Substitutions in a nanobody against a DNA binding protein

A tryptophan in a loop of the target, a DNA binding protein, was the most distinctive residue of the site. Its indole ring offered both a broad nonpolar face and a hydrogen bond donor, close to a helix bearing histidine, threonine, isoleucine and glutamate. All structures and binding effects described here came from computational prediction, not from measurement.

Target sequence: MLEEKEYKAFMALAKSIRAGQDIRKEYGNDYRIENMVVFAGALHTAYIELYNNWPSVKEVYASLYKLQRHGLVNVNKRGRYRSASFGLSQKGIEYIKSLKGAK

Starting nanobody sequence: QVQLVESGGGLVQAGDSLRLACAASGITLSDYLVGWFRQAPGKEREYIARINPADGKTYYADSVKGRYTISRDNAKNTAYLQMNSLKPEDTANYYCAAKRVYYGYSEDYYDEYWGQGTQVTVSS

The two are predicted to dock like this:
């Protein structure tokens, strides 16, 4: 279903969302996973650290758009001059759960 | 105004060492991931080394592991790449890049900067 690039980008997104969730929990804030968003910068950092690969910005965006087409990622646009934010869709959350159960 | 300037390239013989420097201005380099890349004629750019901000953890590509060492001098706002036991296949333009680290924060911007490169040529 997912190509290797898209799988890696998805896992990097999930890691980045989880990290943000953990930080907000330390401050007593809402940390439901379906409400978390990140920008490509945070995803890119997680990708570099998880996979020891340094993709271009263009590659990151291309993978995120493909993930959106697969229904795994929600994209929130803020306008022409602002970066889009990315979250996990309900299908994306279910996909993560299926990976953990496939031991 | 952000600028990364590489230096230290040159012509050397196989087996020699070189030390490349990446001097930064307009940013505090210790807050950034610093990466080194190289591109040989007719080849795609290769990601070869990284040093993380704060904890200083490093990564090396298999092609250079054991021969190259990345480091950072925060007082000089400069990153270095020590290249030992150089081989003709190490001949390339070498580039440094600096990327702001984002761990799970919502950030509106993507800060990544690149140097112009420094040529390393290794003769046999």

Residues were numbered sequentially along each chain, not by an antibody scheme. In the starting model, the target's Trp54 was surrounded by the binder's Leu33, Phe37, Tyr47, Arg50, Lys99 and Glu112, while CDR3 extended along the target helix that included Gly41 through Glu49. Each step was made on the working design, meaning the best one up to that point. All substitutions were in the binder.

1. The Lys99Asn variant was set against the working design, and its predicted binding was far inferior. In CDR3, Lys99 had lain against the target's His44, Thr45, Ile48 and Trp54, with hydrogen bonds to Thr45 and the Gly41 backbone. With asparagine, no reliable complex could be modelled. A short, polar amide probably could not replace the hydrocarbon stretch of lysine among these residues. Lys99 stayed.

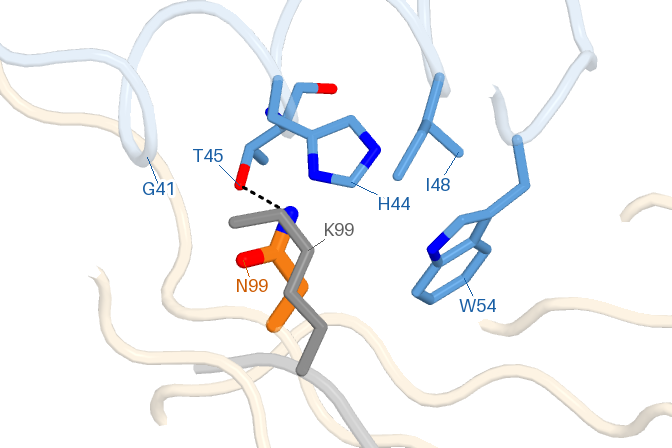
Lys99Asn is shown near Gly41, His44, Thr45, Ile48 and Trp54, with the old side chain gray, the new one orange and the target's residues blue. The close-ups each come from a single predicted structure, whose polar contacts are dashed; some don't hold up in repeat predictions, and the text doesn't count them.

2. After Tyr105Ile and Asp108Gln, both in CDR3, predicted binding was essentially unchanged. Tyr105 had rested against the target's Ile23, which isoleucine only grazed. Asp108 had been at the fringe of the target's Phe39 and Ser83, whereas the longer glutamine settled against Ser83. The changes may have offset each other, or neither may have mattered much. Neither was kept.

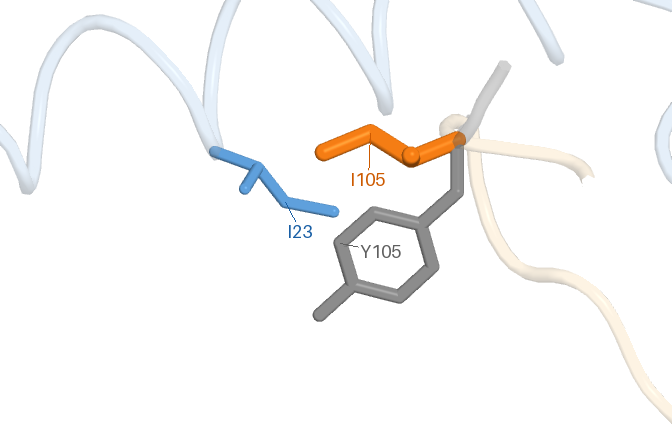
Tyr105Ile is shown with the target's Ile23.

3. With Arg50Ile and Tyr105Trp, the modelled hold on the target was far looser than that of the working design. Arg50, in CDR2, had lain along the target's Ile48 and Trp54 and hydrogen bonded to its Asn52, while Tyr105 had met Ile23. The variant had no dependable binding arrangement. Isoleucine lacked the reach and polar tip of arginine, and tryptophan added bulk, but their effects could not be separated. Both were discarded.

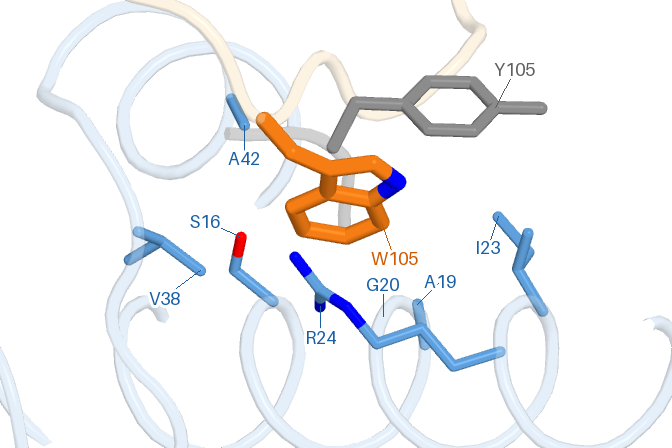
Tyr105Trp is shown among the target's Ser16, Ala19, Gly20, Ile23, Arg24, Val38 and Ala42.

4. The Glu112Arg variant was computed to bind less well than the working design. Glu112, late in CDR3, had accepted a hydrogen bond from the target's Trp54. Arginine only brushed His44 and Val57, and the binder's framework Tyr47 lost its contact with the target's Asn52. A long, positively charged side chain seemed poorly suited to this spot, perhaps because it disturbed the neighbouring fit. Glu112 was retained.

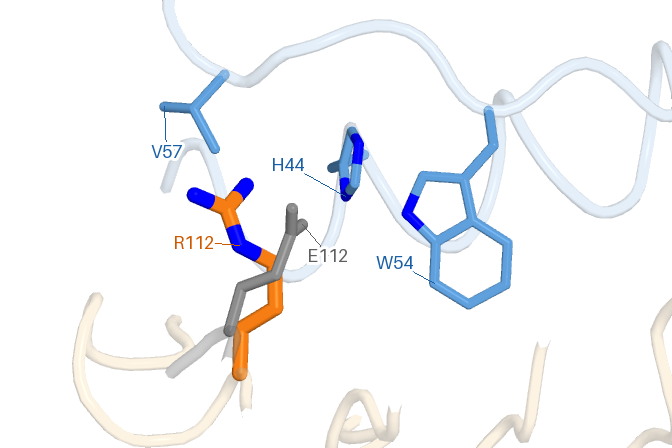
Glu112Arg is shown with the target's His44, Trp54 and Val57.

5. Following Lys99Ser and Tyr102Ala in CDR3, predicted binding was greatly reduced, and the binder could not be placed with confidence. Lys99 had reached between the target's helix and Trp54, and the Tyr102 ring had covered Gly41 and Ala42, small residues that let a flat side chain approach a helix closely. Both replacements removed nonpolar surface, a plausible cause of the loss, although their shares were unknown. The pair was dropped.

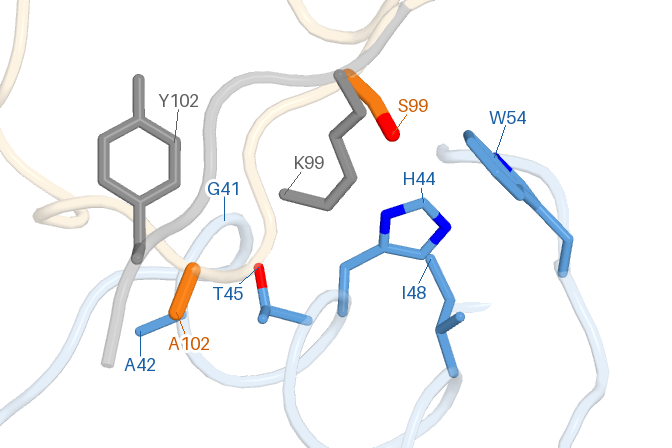
Lys99Ser and Tyr102Ala, laid onto the earlier design's pose, are shown with the target's Gly41, Ala42, His44, Thr45, Ile48 and Trp54.

6. Judged against the working design, the Tyr105Phe variant's predicted hold was neither firmer nor looser. Phenylalanine kept the contact with the target's Ile23 and also met Gly20 and Arg24. The tyrosine hydroxyl thus appeared dispensable, and the wider contact brought no evident gain. Tyr105 stayed.

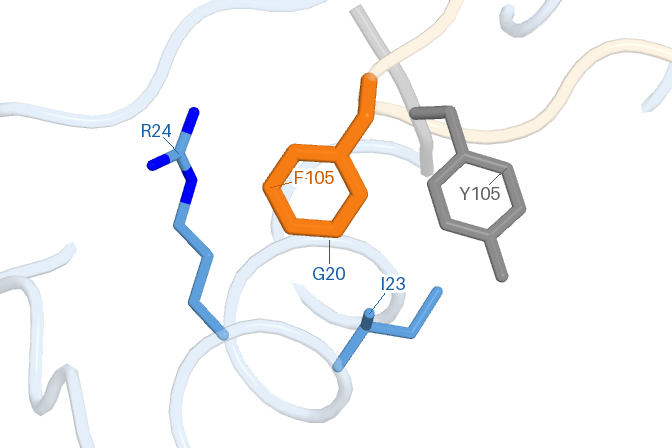
Tyr105Phe is shown with the target's Gly20, Ile23 and Arg24.

7. The Asp108Ser variant was indistinguishable from the working design in computed binding. Aspartate had skimmed the target's Phe39 and Ser83, while serine skimmed Gly41, and the binder's Glu107 came to rest against Phe39. Together with step 2, this suggested that the negative charge at position 108 contributed little. The substitution was not adopted.

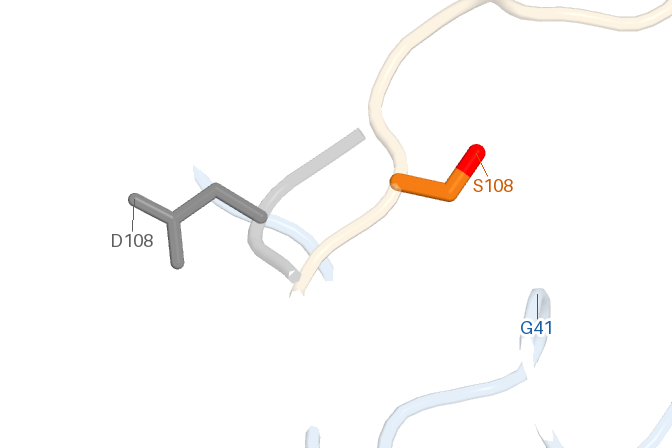
Asp108Ser is shown near the target's Gly41, with the old binder laid onto the new pose.

8. After Arg50Gln and Lys99Phe, expected binding fell sharply. Both original residues had touched the target's Ile48 and Trp54, and the variant yielded no trustworthy complex. Glutamine shortened one side chain and removed its charge, while phenylalanine put a rigid ring in place of a flexible chain. Either could have spoiled the fit, and neither was carried forward.

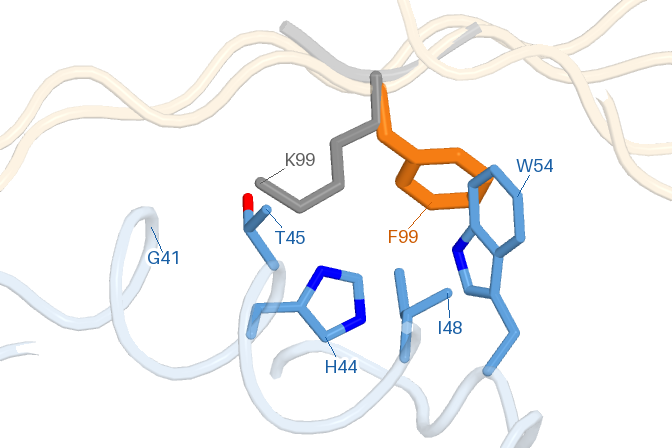
Lys99Phe, laid onto the earlier design's pose, is shown with the target's Gly41, His44, Thr45, Ile48 and Trp54.

9. With Val34Ala in CDR1 and Glu112Leu in CDR3, the modelled hold matched that of the working design. Position 34 barely reached the target's Trp54 with either side chain. Leucine gave up the hydrogen bond to Trp54 and only grazed it, while the binder's Tyr47 and the backbone of its Tyr60 gained hydrogen bonds to the target's Asn52. The glutamate's bond was evidently replaceable here, so its loss alone probably did not explain step 4. The working design was left as it was.

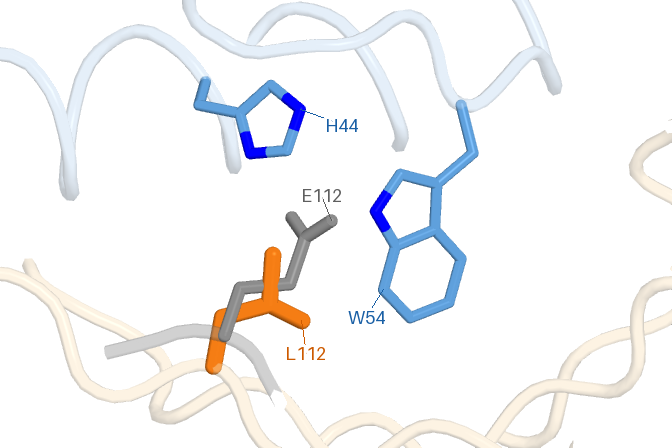
Glu112Leu is shown with the target's His44 and Trp54.

10. The Tyr103His variant was predicted to bind about as well as the working design. Tyr103, in CDR3, had lain against the target's Thr45 and Glu49 and hydrogen bonded to Glu49. Histidine lost these contacts and only brushed Ile23, while the binder's Tyr105 gained contact with the target's Arg24. The loop may have compensated, showing that a convincing hydrogen bond need not be essential. Tyr103 was kept.

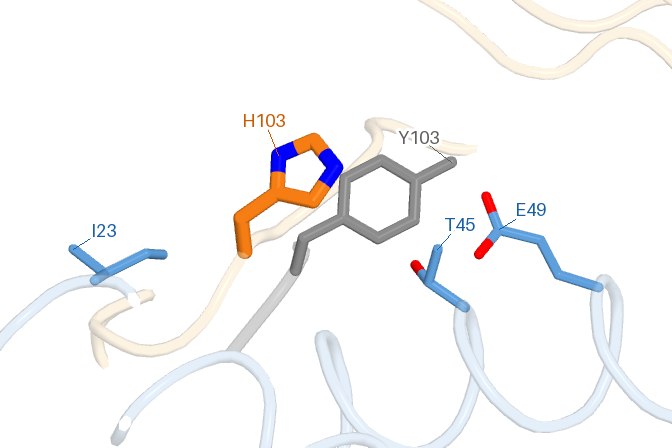
Tyr103His is shown with the target's Ile23, Thr45 and Glu49.

11. After Leu33Trp in CDR1 and Ser106Val in CDR3, computed binding was reduced. Leu33 had touched the target's Ile48 and Trp54, and tryptophan extended this to Thr45 and Glu49. Valine, however, made only marginal contact with the target's Phe39, where serine had sat closely. Crowding by the large ring or loosening at Phe39 could have been responsible. Both substitutions were rejected.

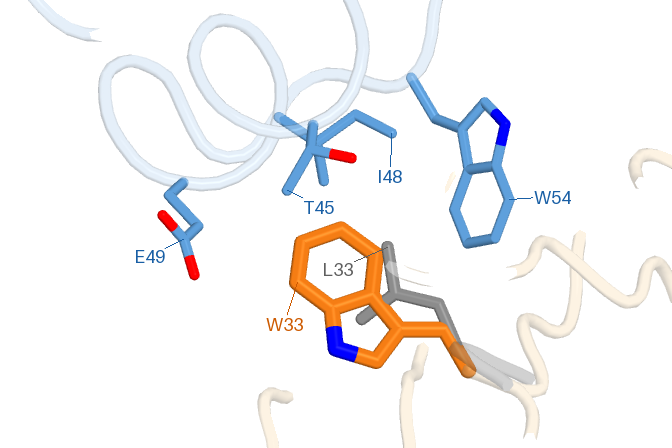
Leu33Trp is shown with the target's Thr45, Ile48, Glu49 and Trp54.

12. With Val101Ala and Glu107Ser, both in CDR3, the predicted hold was firmer than that of the working design. Position 101 only grazed the target's Thr45 before and after, and position 107 likewise grazed Phe39. These contacts did not explain the gain. Smaller side chains may have let the loop settle more comfortably, but neither substitution could be credited alone. Both entered the working design.

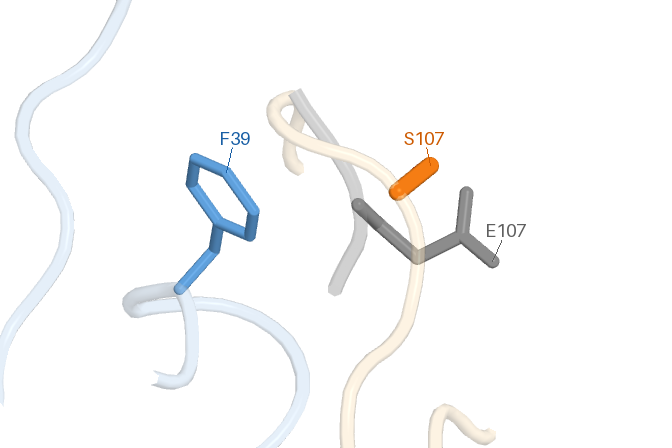
Glu107Ser is shown with the target's Phe39.

13. The Lys99Leu variant was set against this new working design, and its predicted binding was superior. Leucine kept contact with the target's His44 and Trp54 but gave up Ile48, Thr45 and the hydrogen bonds made by lysine. Meanwhile, the binder's Tyr110 gained contact with the target's Ala40, Gly41 and Tyr61. Leucine plausibly supplied nonpolar surface without the cost of burying a charge, which would also explain why short polar residues had been poor replacements. Leu99 was carried forward.

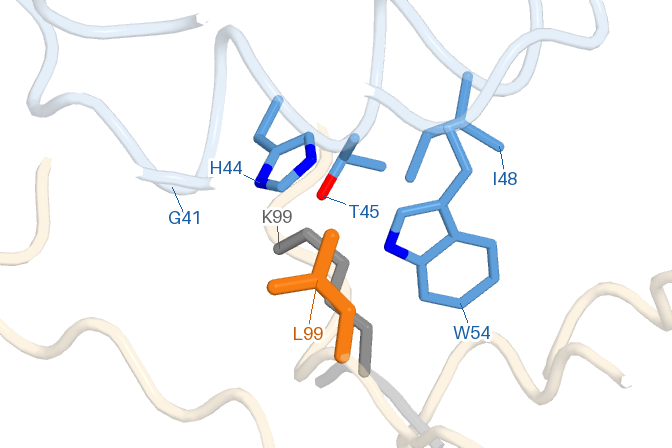
Lys99Leu is shown with the target's Gly41, His44, Thr45, Ile48 and Trp54.

14. After Leu33Val and Val34Ile in CDR1, modelled binding showed no clear change. Leu33 by now touched the target's Thr45, Ile48, Glu49 and Trp54, of which valine kept only Trp54, and position 34 remained marginal. The binder's Arg50 lost contact with Trp54, and its Asn52 with Glu49. A backbone hydrogen bond to Thr45 passed from the binder's Tyr102 to its Arg100, and its Ser106 bonded to the target's Phe39 backbone. Gains and losses apparently balanced, and the pair was not kept.

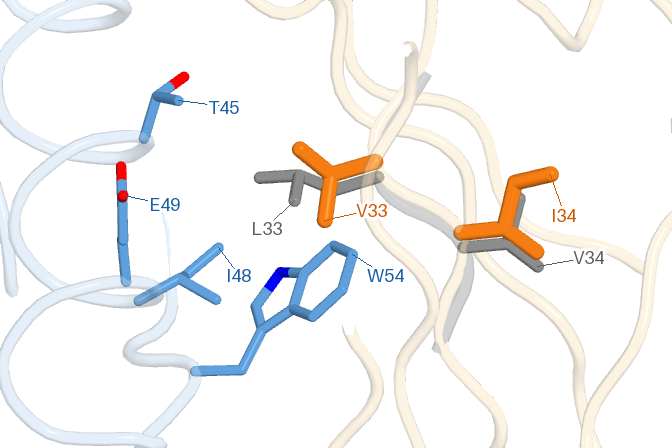
Leu33Val and Val34Ile are shown with the target's Thr45, Ile48, Glu49 and Trp54.

15. The Leu99Phe variant's predicted hold was far looser than that of the working design. Phenylalanine still touched the target's His44 and Trp54, but the binder shifted. Its Leu33 lost Thr45 and Glu49, and its Asn52 lost Glu49. New hydrogen bonds from the binder's Tyr47 and Tyr60 backbone to the target's Asn52, and a contact between its Ala101 and the target's Gly41, did not make up the difference. The ring was probably too bulky for this space, consistent with step 8. Leu99 stayed.

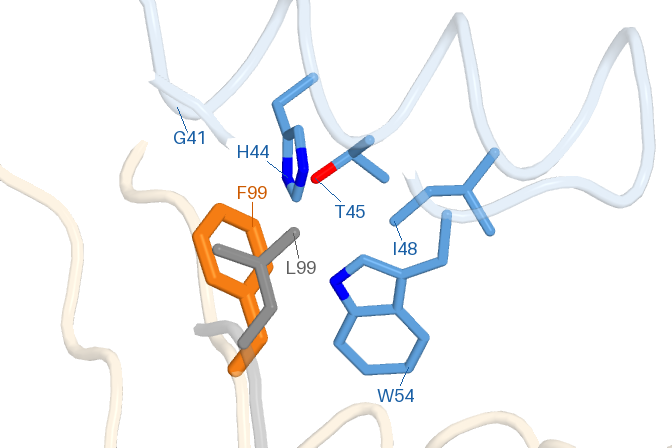
Leu99Phe is shown with the target's Gly41, His44, Thr45, Ile48 and Trp54.

16. The variant with Arg50Tyr and Ser107Met was inferior to the working design in computed binding. Tyrosine preserved the contacts with the target's Ile48 and Trp54 but lost the hydrogen bond to its Asn52. Methionine, like serine, hardly reached the target's Phe39. The binder's Asn52 and Arg100 backbone gained hydrogen bonds to Glu49 and Thr45, respectively. Loss of arginine's polar tip was a possible cause, as was renewed bulk at position 107. Neither substitution was adopted.

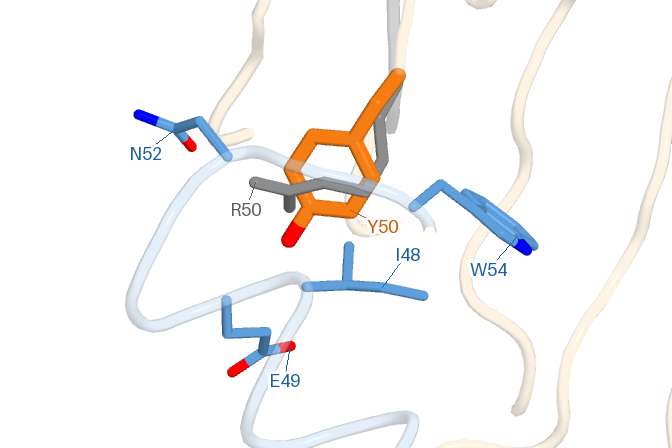
Arg50Tyr is shown with the target's Ile48, Glu49, Asn52 and Trp54.

The best design overall came from step 13 and carried Lys99Leu, Val101Ala and Glu107Ser. Its interface was modelled with confidence, and its predicted binding was far better than that of the starting nanobody.

Final sequence: QVQLVESGGGLVQAGDSLRLACAASGITLSDYLVGWFRQAPGKEREYIARINPADGKTYYADSVKGRYTISRDNAKNTAYLQMNSLKPEDTANYYCAALRAYYGYSSDYYDEYWGQGTQVTVSS

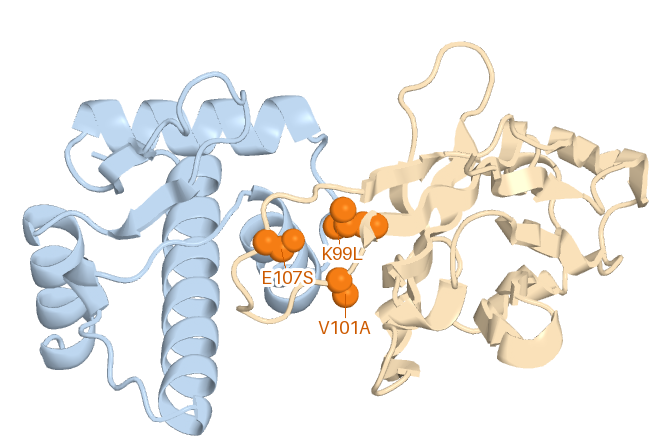
The whole final complex is shown with the target pale blue, the binder pale orange and the side chains that differ from the start as orange spheres.

The predictions favored a binder that enclosed the target's Trp54 with largely nonpolar surface, supplied by Leu33, Phe37, Tyr47, Leu99 and the stem of Arg50. Position 99 was the clearest case: a medium aliphatic side chain suited the space beside His44 and Trp54, lysine was tolerated, and short polar residues or phenylalanine fared badly. Arg50, which also bonded to the target's Asn52, appeared worth preserving, since every variant replacing it lost predicted binding, though always alongside another substitution.

Along the target's helix, the favored design placed Tyr102 over Gly41 and Ala42, and Tyr110 against Ala40, Gly41 and His44 as well as nearby Val57 and Tyr61. Small residues at binder positions 101 and 107 were favored as a pair, while positions 103, 105 and 108 tolerated some change without benefit. The predictions argued against arginine at 112, against combining tryptophan at 33 with valine at 106, and against assuming that extra contacts or hydrogen bonds would make a better binder.